Target, bacterial glycine cleavage system H protein: MSDKKINYASDRKYAESHEWVKMEGDLAVIGISDYAQDQLGDVVFVELPAVGTTIEAGKAFGVVESVKAASDVFAPISGKVEAINEKLTTAPETVNKDSLGEGWFIKVRPSNSAEMNKLLDAATYQKKIEAGEIH

Starting antibody Fv, with VH and VL each numbered sequentially: VH: QVQLQESGPGLVKPSQTLSLTCSFSGFSLSTGGTGVGWIRQPSGKGLEWLAHIFSLGQKIYNPSLKSRLTISKDTSKNQVSLKITSVTAADTAVYFCAHIKRRSSEGGYWGQGTLVTVSS VL: DIQMTQSTSSLSASVGDRVTITCRASQSISGYLNWYQQKPGKAVKLLIYYASNLQSGVPSRFSGSGSGTDYTLTISSLQQEDFATYFCQQLLSFPFTFGQGTKLEIK

Co-folded model of the target and the binder:
Amino acid sequence: MSDKKINYASDRKYAESHEWVKMEGDLAVIGISDYAQDQLGDVVFVELPAVGTTIEAGKAFGVVESVKAASDVFAPISGKVEAINEKLTTAPETVNKDSLGEGWFIKVRPSNSAEMNKLLDAATYQKKIEAGEIH
Amino acid sequence: QVQLQESGPGLVKPSQTLSLTCSFSGFSLSTGGTGVGWIRQPSGKGLEWLAHIFSLGQKIYNPSLKSRLTISKDTSKNQVSLKITSVTAADTAVYFCAHIKRRSSEGGYWGQGTLVTVSS
Amino acid sequence: DIQMTQSTSSLSASVGDRVTITCRASQSISGYLNWYQQKPGKAVKLLIYYASNLQSGVPSRFSGSGSGTDYTLTISSLQQEDFATYFCQQLLSFPFTFGQGTKLEIK
Repeated sequence: MSDKKINYASDRKYAESHEWVKMEGDLAVIGISDYAQDQLGDVVFVELPAVGTTIEAGKAFGVVESVKAASDVFAPISGKVEAINEKLTTAPETVNKDSLGEGWFIKVRPSNSAEMNKLLDAATYQKKIEAGEIH
Repeated sequence: QVQLQESGPGLVKPSQTLSLTCSFSGFSLSTGGTGVGWIRQPSGKGLEWLAHIFSLGQKIYNPSLKSRLTISKDTSKNQVSLKITSVTAADTAVYFCAHIKRRSSEGGYWGQGTLVTVSS
Repeated sequence: DIQMTQSTSSLSASVGDRVTITCRASQSISGYLNWYQQKPGKAVKLLIYYASNLQSGVPSRFSGSGSGTDYTLTISSLQQEDFATYFCQQLLSFPFTFGQGTKLEIK
């Protein structure tokens, strides 16, 4: 067990692929979980879509690269990208430092509100990770 | 096989906009971690990276030139374009487009280059 | 910006010589470095990617090494066709900067 405790913030929903979604008004803010950034190690690059891109639930919308590996980031919900976190271009380590806050990836206008109901709450997400049901 | 080819105007007058097109084949911009970049080389000088557009649509510019640069892509035509506004003699260079991947042998392919001269 | 420095702008050597060309980054680039060969009238050619991996079709006399801030391109036995200009490029962070180049000339 690591000395660092993983933060499973309860104010948002999680995908099994480790993306989180937090509603801020009518926009969905999306990033990767504290568990995901810990597993990746030092993040050196983040590729994000252009503003105006339509993303589709279950499809890749970006890439996160660490010194160990590159991983696709999958859309937890469908919608239109309204903003991207351009700070990650120059400071990708922000993902490691604050994946749940300043390390957000995109803000999306959802196109199918029912997709939020298929996401995991924090307790269920944490339980699946600790049981080895998702990695 | 990967191929890229630049096309441009050859001669541009000062204060005008320089427009360049990169036509490519042999790879897809649908794969993350890949894209097309623009590099220039003034005569007898080093290489300067200008801009990059990723397969997912993200655009990155050299900060020293950002206010003058616009990169775009047309996926249906397998083309990437660069515009440089308000050109001066300092923009005279050979311009290259390149397919870049950061950790893989699949990238690192460059076009032949196209000379652009900025002159009255 | 990460500055890339090739301290030697021109290097003279003979066919058969072992040649080393160095590149120093202003900060650690974690192996995110390519080496290129440029000849007049030819497309720029990738030799080495990710510091030490030989590109397909590049002769085995070329090798790359280094870590952190210090990187080296080595040509173990120089051939006539190797006289060219060599550039390093960092690919860790934008802008993806280049070294100034090292021109390898016949002695």

Nothing was measured; all structures and effects on binding were predicted by a model.

## Variant 1: VH T34N, L56H and Q58W

With VH T34N, L56H and Q58W, affinity was predicted to fall far below that of the starting design. Originally, VH L56 in CDR-H2 lay against target E47 and G62, with a backbone hydrogen bond to E47. VH Q58 hydrogen-bonded to target T89 and the L48 backbone, while VH T34 only grazed E47. The variant could not be placed reliably on the target. The bulky rings may have disrupted the CDR-H2 contacts, but no mutation was tested separately.

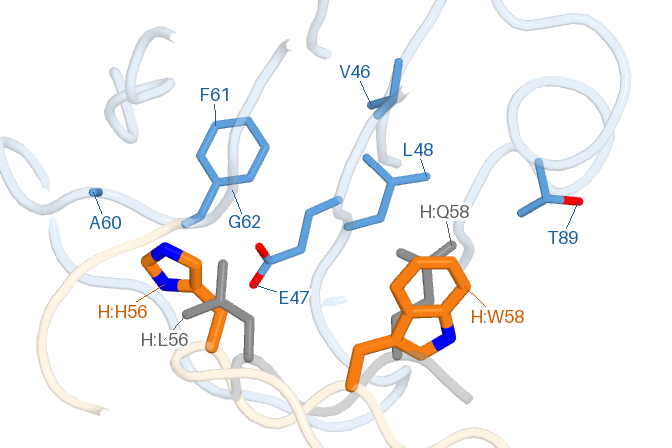
VH L56H and Q58W near target E47, L48, G62 and T89, with old side chains gray, new ones orange and target residues blue. Only one of the repeated predictions is pictured each time, with dashes for its possible hydrogen bonds; the text follows the consensus of the predictions, so the two can differ.

## Variant 2: VH G33R and Q58F, VL Y32K

Introduced into the starting design, VH G33R, VH Q58F and VL Y32K severely compromised predicted affinity. VH G33 had made a backbone hydrogen bond to target E47, and VL Y32 had rested on V44 and E65, hydrogen-bonding to the latter. Phenylalanine could not supply the side-chain hydrogen bonds of VH Q58, and lysine lacked the tyrosine's flat ring. No dependable complex emerged, so the contribution of each change remained unknown.

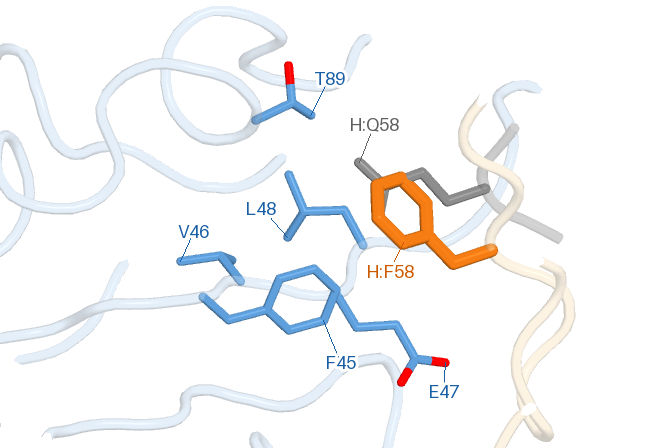
VH Q58F with target E47, L48 and T89.

## Variant 3: VH G57E and R102S, VL S30T

Relative to the starting design, the combination of VH G57E, VH R102S and VL S30T was expected to bind far worse. VH R102 in CDR-H3 had leaned on target F45 and formed a salt bridge with E65, whereas VH G57 and VL S30 had only brushed A50 and V67, respectively. A short, neutral serine could not keep that salt bridge, but with three changes and no reliable binding geometry, this was only one possible cause.

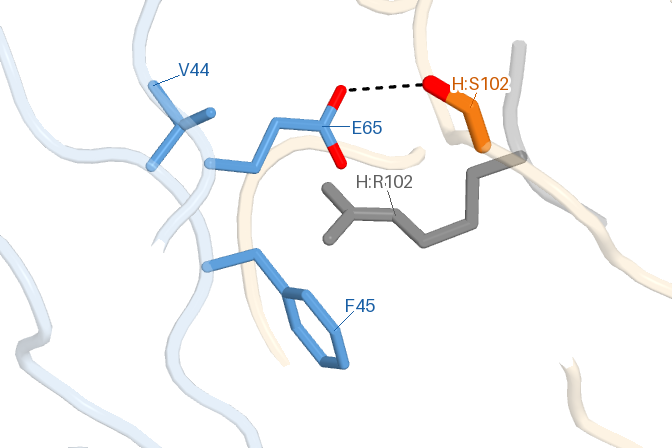
VH R102S with target V44, F45 and E65.

## Variant 4: VH G33R, G35A and K101L

Following VH G33R, G35A and K101L, modelled binding was enhanced, and all three were carried forward in the running best. In place of the glycine's backbone hydrogen bond to target E47, VH R33 in CDR-H1 packed against V63 and A70 and formed a salt bridge with D72. VH positions 35 and 101 had no persistent target contact before or after. The arginine offered the most visible explanation, although this variant did not isolate it, and it had not been enough to rescue variant 2.

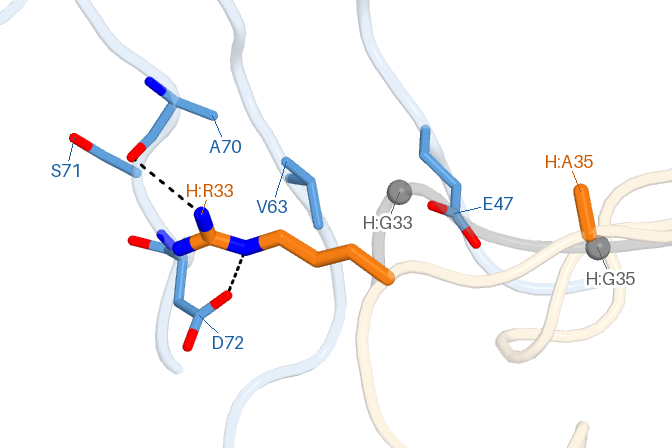
VH G33R and G35A with target E47, V63, A70 and D72.

## Variant 5: VH K59T

The computed outcome for VH K59T, against the running best, was essentially neutral. Neither lysine nor threonine engaged the target steadily, suggesting that the charge and length of this CDR-H2 side chain mattered little. The lysine was kept.

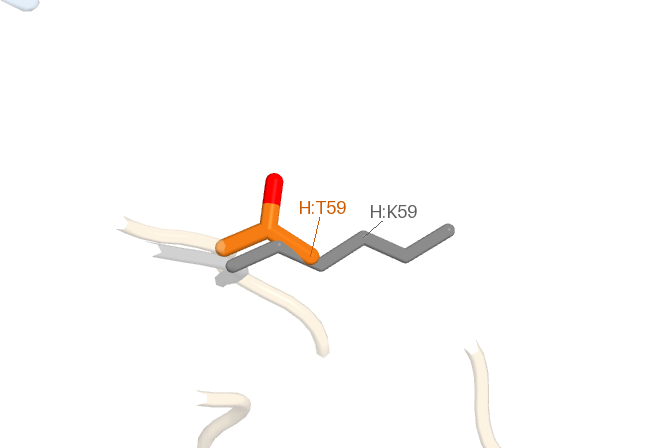
VH K59T, with no target residue close enough to be drawn.

## Variant 6: VH R33G

The VH R33G variant had far lower predicted affinity than the running best. Glycine recovered its backbone hydrogen bond to target E47 but gave up the contacts with V63, A70 and D72. Because VH A35 and L101 stayed in place, this reversion isolated the value of the arginine. Its long aliphatic stem and positive tip appeared well matched to a nonpolar patch beside an acidic residue.

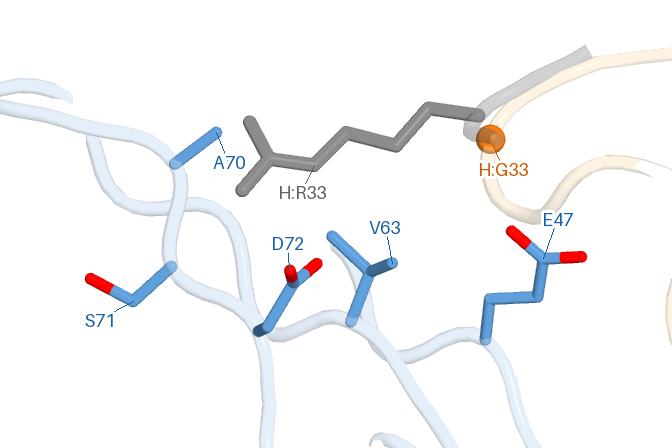
VH R33G with target E47, V63, A70 and D72.

## Variant 7: VH I60V

With VH I60V, affinity was predicted to stay about the same. Isoleucine had packed against target T89, which valine, one carbon smaller, scarcely reached. That contact therefore seemed to contribute little, and the running best was unchanged.

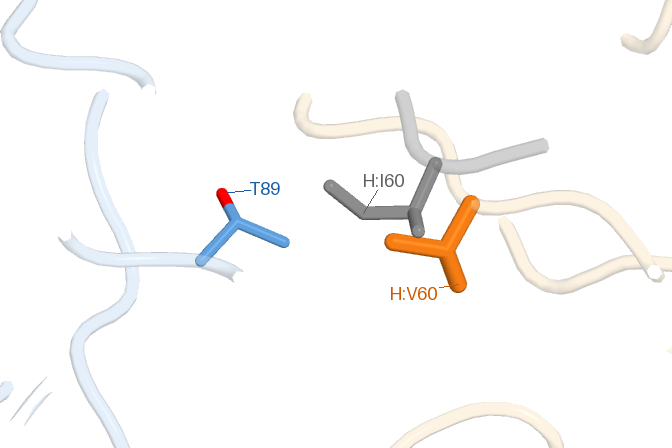
VH I60V with target T89.

## Variant 8: VH F54I

Introduced into the running best, VH F54I weakened modelled affinity and was not retained. Phenylalanine had spanned target F45 and E47, whereas isoleucine reached only E47. Nearby, VH L56 lost its backbone hydrogen bond to target E47. New contacts, from VH L56 to target F61 and from VL F96 to target F45, apparently did not compensate. A broad aromatic ring probably covered this target strand better than a shorter, branched side chain.

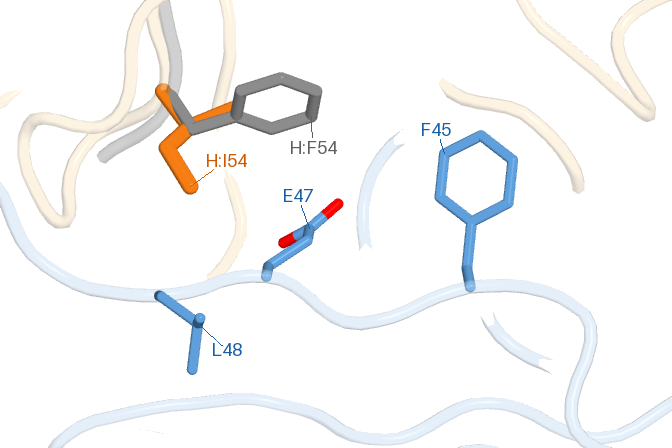
VH F54I with target F45, E47 and L48.

## Variant 9: VH G57L

Relative to the running best, VH G57L was expected to bind far worse. Glycine had made only glancing contact with target A50, and the leucine variant yielded no trustworthy complex, so contacts did not explain the loss. CDR-H2 may have needed a backbone conformation, or a close approach to the target, that a large side chain prevented. This would also fit variant 3, which placed glutamate here.

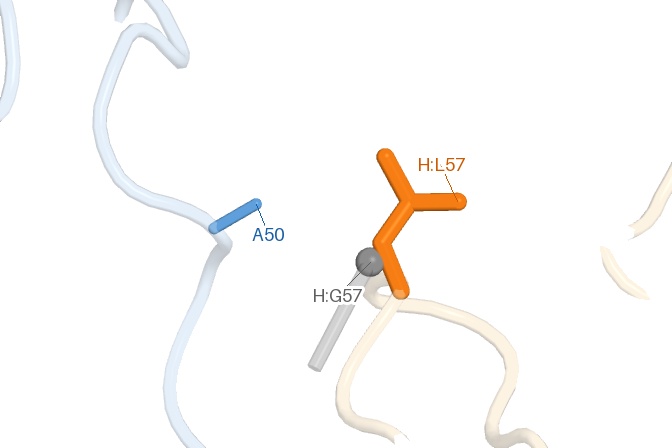
VH G57L with target A50.

## Variant 10: VH R33E

Following VH R33E, predicted binding was sharply reduced. The salt bridge to target D72 gave way to two negative charges close together, and packing against V63 and A70 disappeared. VH R103 also lost its hydrogen bond to the target V67 backbone. Repulsion was a plausible contributor, though the glycine in variant 6 indicated that simply removing the arginine was already costly.

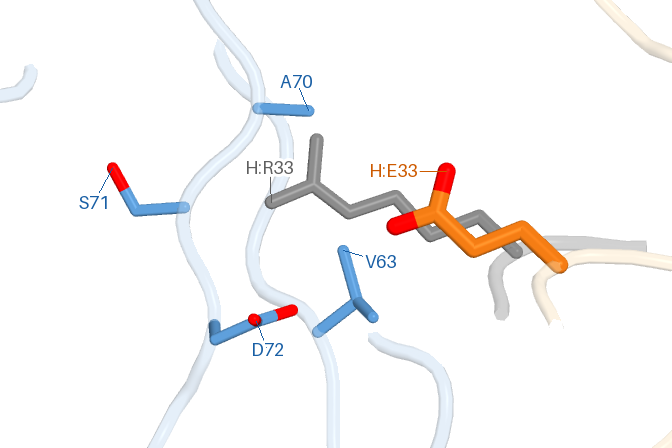
VH R33E with target V63, A70 and D72.

## Variant 11: VL G31N

The computed outcome for VL G31N, compared with the running best, was a loss of affinity. Neither residue held a lasting contact with the target, leaving no direct explanation. An effect on the shape of CDR-L1, which also carried VL Y32, was possible but not demonstrated. The glycine stayed.

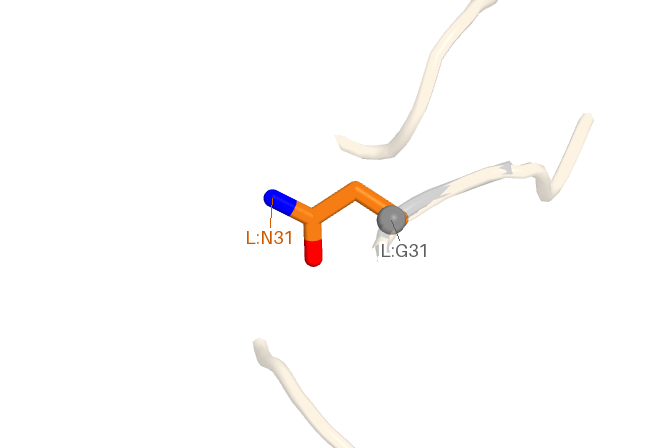
VL G31N, with no target residue near enough to be shown.

## Variant 12: VH R33G, I100V and E106D

The variant carrying VH R33G, I100V and E106D had much lower modelled affinity than the running best. VH position 33 again traded its contacts with target V63, A70 and D72 for a backbone hydrogen bond to E47, and VL F94 no longer rested on target F45. The two conservative CDR-H3 mutations lay at positions without steady target contact. Judging from variant 6, removal of the arginine could have accounted for the drop.

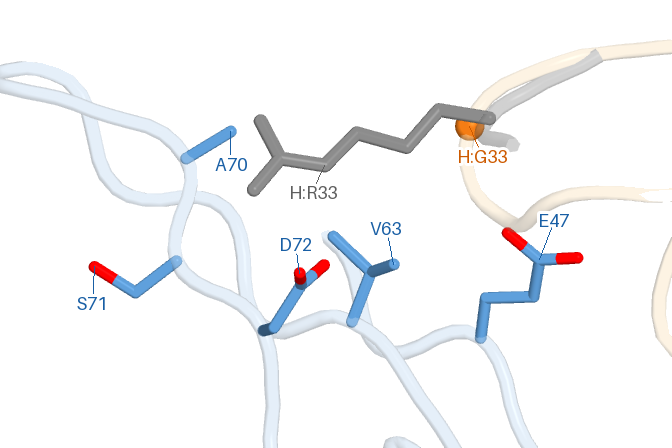
VH R33G with target E47, V63, A70 and D72.

## Variant 13: VH S55G

With VH S55G, affinity was predicted to increase, and the variant became the running best. Serine and glycine both only skimmed target E47. The difference appeared in the neighboring loop, where VH R33 gained a backbone hydrogen bond to E47, a contact previously seen with glycine at that position. Removing the serine side chain may have given the loops room or flexibility to settle against the target.

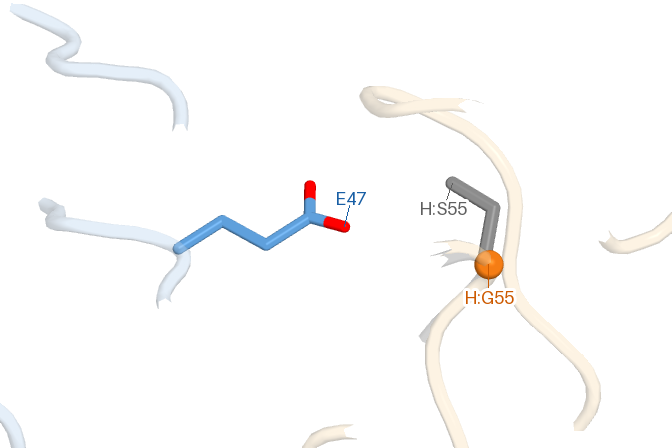
VH S55G with target E47.

## Variant 14: VH G32L

Introduced alongside VH G55, VH G32L improved predicted affinity and was carried forward. Where glycine had hardly reached target E47 and V63, leucine packed against both, as well as A60, F61 and G62. VH L56 exchanged its packing on target E47 and G62 for P49, VL S30 came to rest on V67, and VH Q58 lost its hydrogen bond to T89. The leucine probably filled an underused, largely nonpolar space, burying enough surface to outweigh those losses.

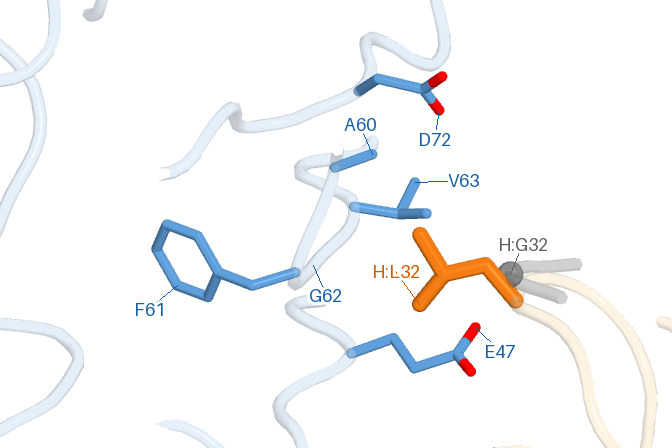
VH G32L with target E47, A60, F61, G62 and V63.

## Variant 15: VH F54Y

Relative to the running best, VH F54Y was expected to bind about equally well, and it was not adopted. Tyrosine covered target F45 and E47 just as phenylalanine had. Together with the isoleucine variant, this suggested that the aromatic ring mattered, while an added hydroxyl was tolerated without evident benefit.

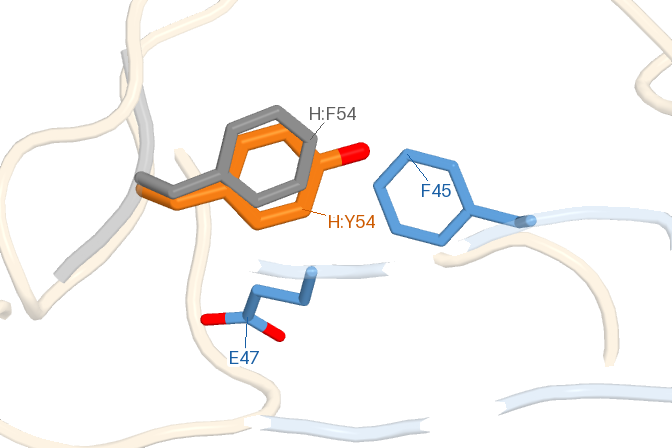
VH F54Y with target F45 and E47.

## Final design and target preferences

The best design overall was variant 14: VH: QVQLQESGPGLVKPSQTLSLTCSFSGFSLSTLRTAVGWIRQPSGKGLEWLAHIFGLGQKIYNPSLKSRLTISKDTSKNQVSLKITSVTAADTAVYFCAHILRRSSEGGYWGQGTLVTVSS VL: DIQMTQSTSSLSASVGDRVTITCRASQSISGYLNWYQQKPGKAVKLLIYYASNLQSGVPSRFSGSGSGTDYTLTISSLQQEDFATYFCQQLLSFPFTFGQGTKLEIK

It carried VH G32L, G33R, G35A, S55G and K101L, with VL unchanged. It was predicted to bind far better than the starting design, and its interface was modelled with confidence.

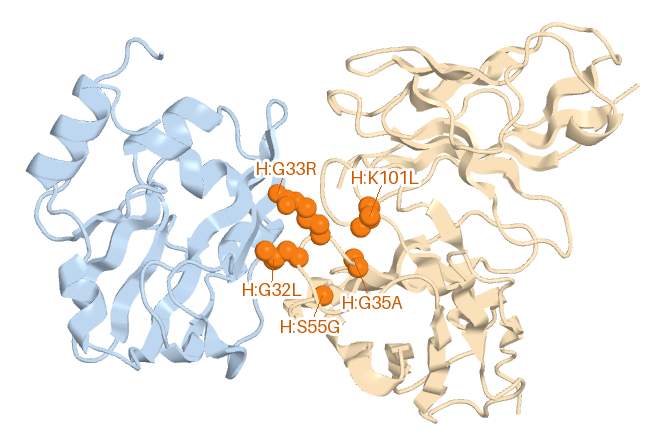
The whole final complex, with the target pale blue, the binder pale orange and side chains that differ from the start as orange spheres.

The predictions favored a binder that covered the target's exposed nonpolar residues while pairing with the acidic ones among them. The clearest preferences were leucine at VH 32 against target A60 to V63, arginine at VH 33 reaching across V63 to D72, and an aromatic ring at VH 54 over F45 and E47. Glycine was favored at VH 55, VH 57 and VL 31, despite little or no direct contact.

Other contacts in the final model were not tested by single mutations. VH R102 and VL Y32 engaged target E65, VL L92 and F94 covered V44 and F45, and VH R103 and VL S30 met V67. VH L56 lay against target P49 and F61 and shared a backbone hydrogen bond with A50, while VH Q58 hydrogen-bonded to the L48 backbone.

The predictions tolerated threonine at VH 59 and valine at VH 60. They disfavored removing or reversing the charge of VH R33 with glycine or glutamate, replacing the VH 54 ring with isoleucine, and putting larger side chains at VH 57 or VL 31.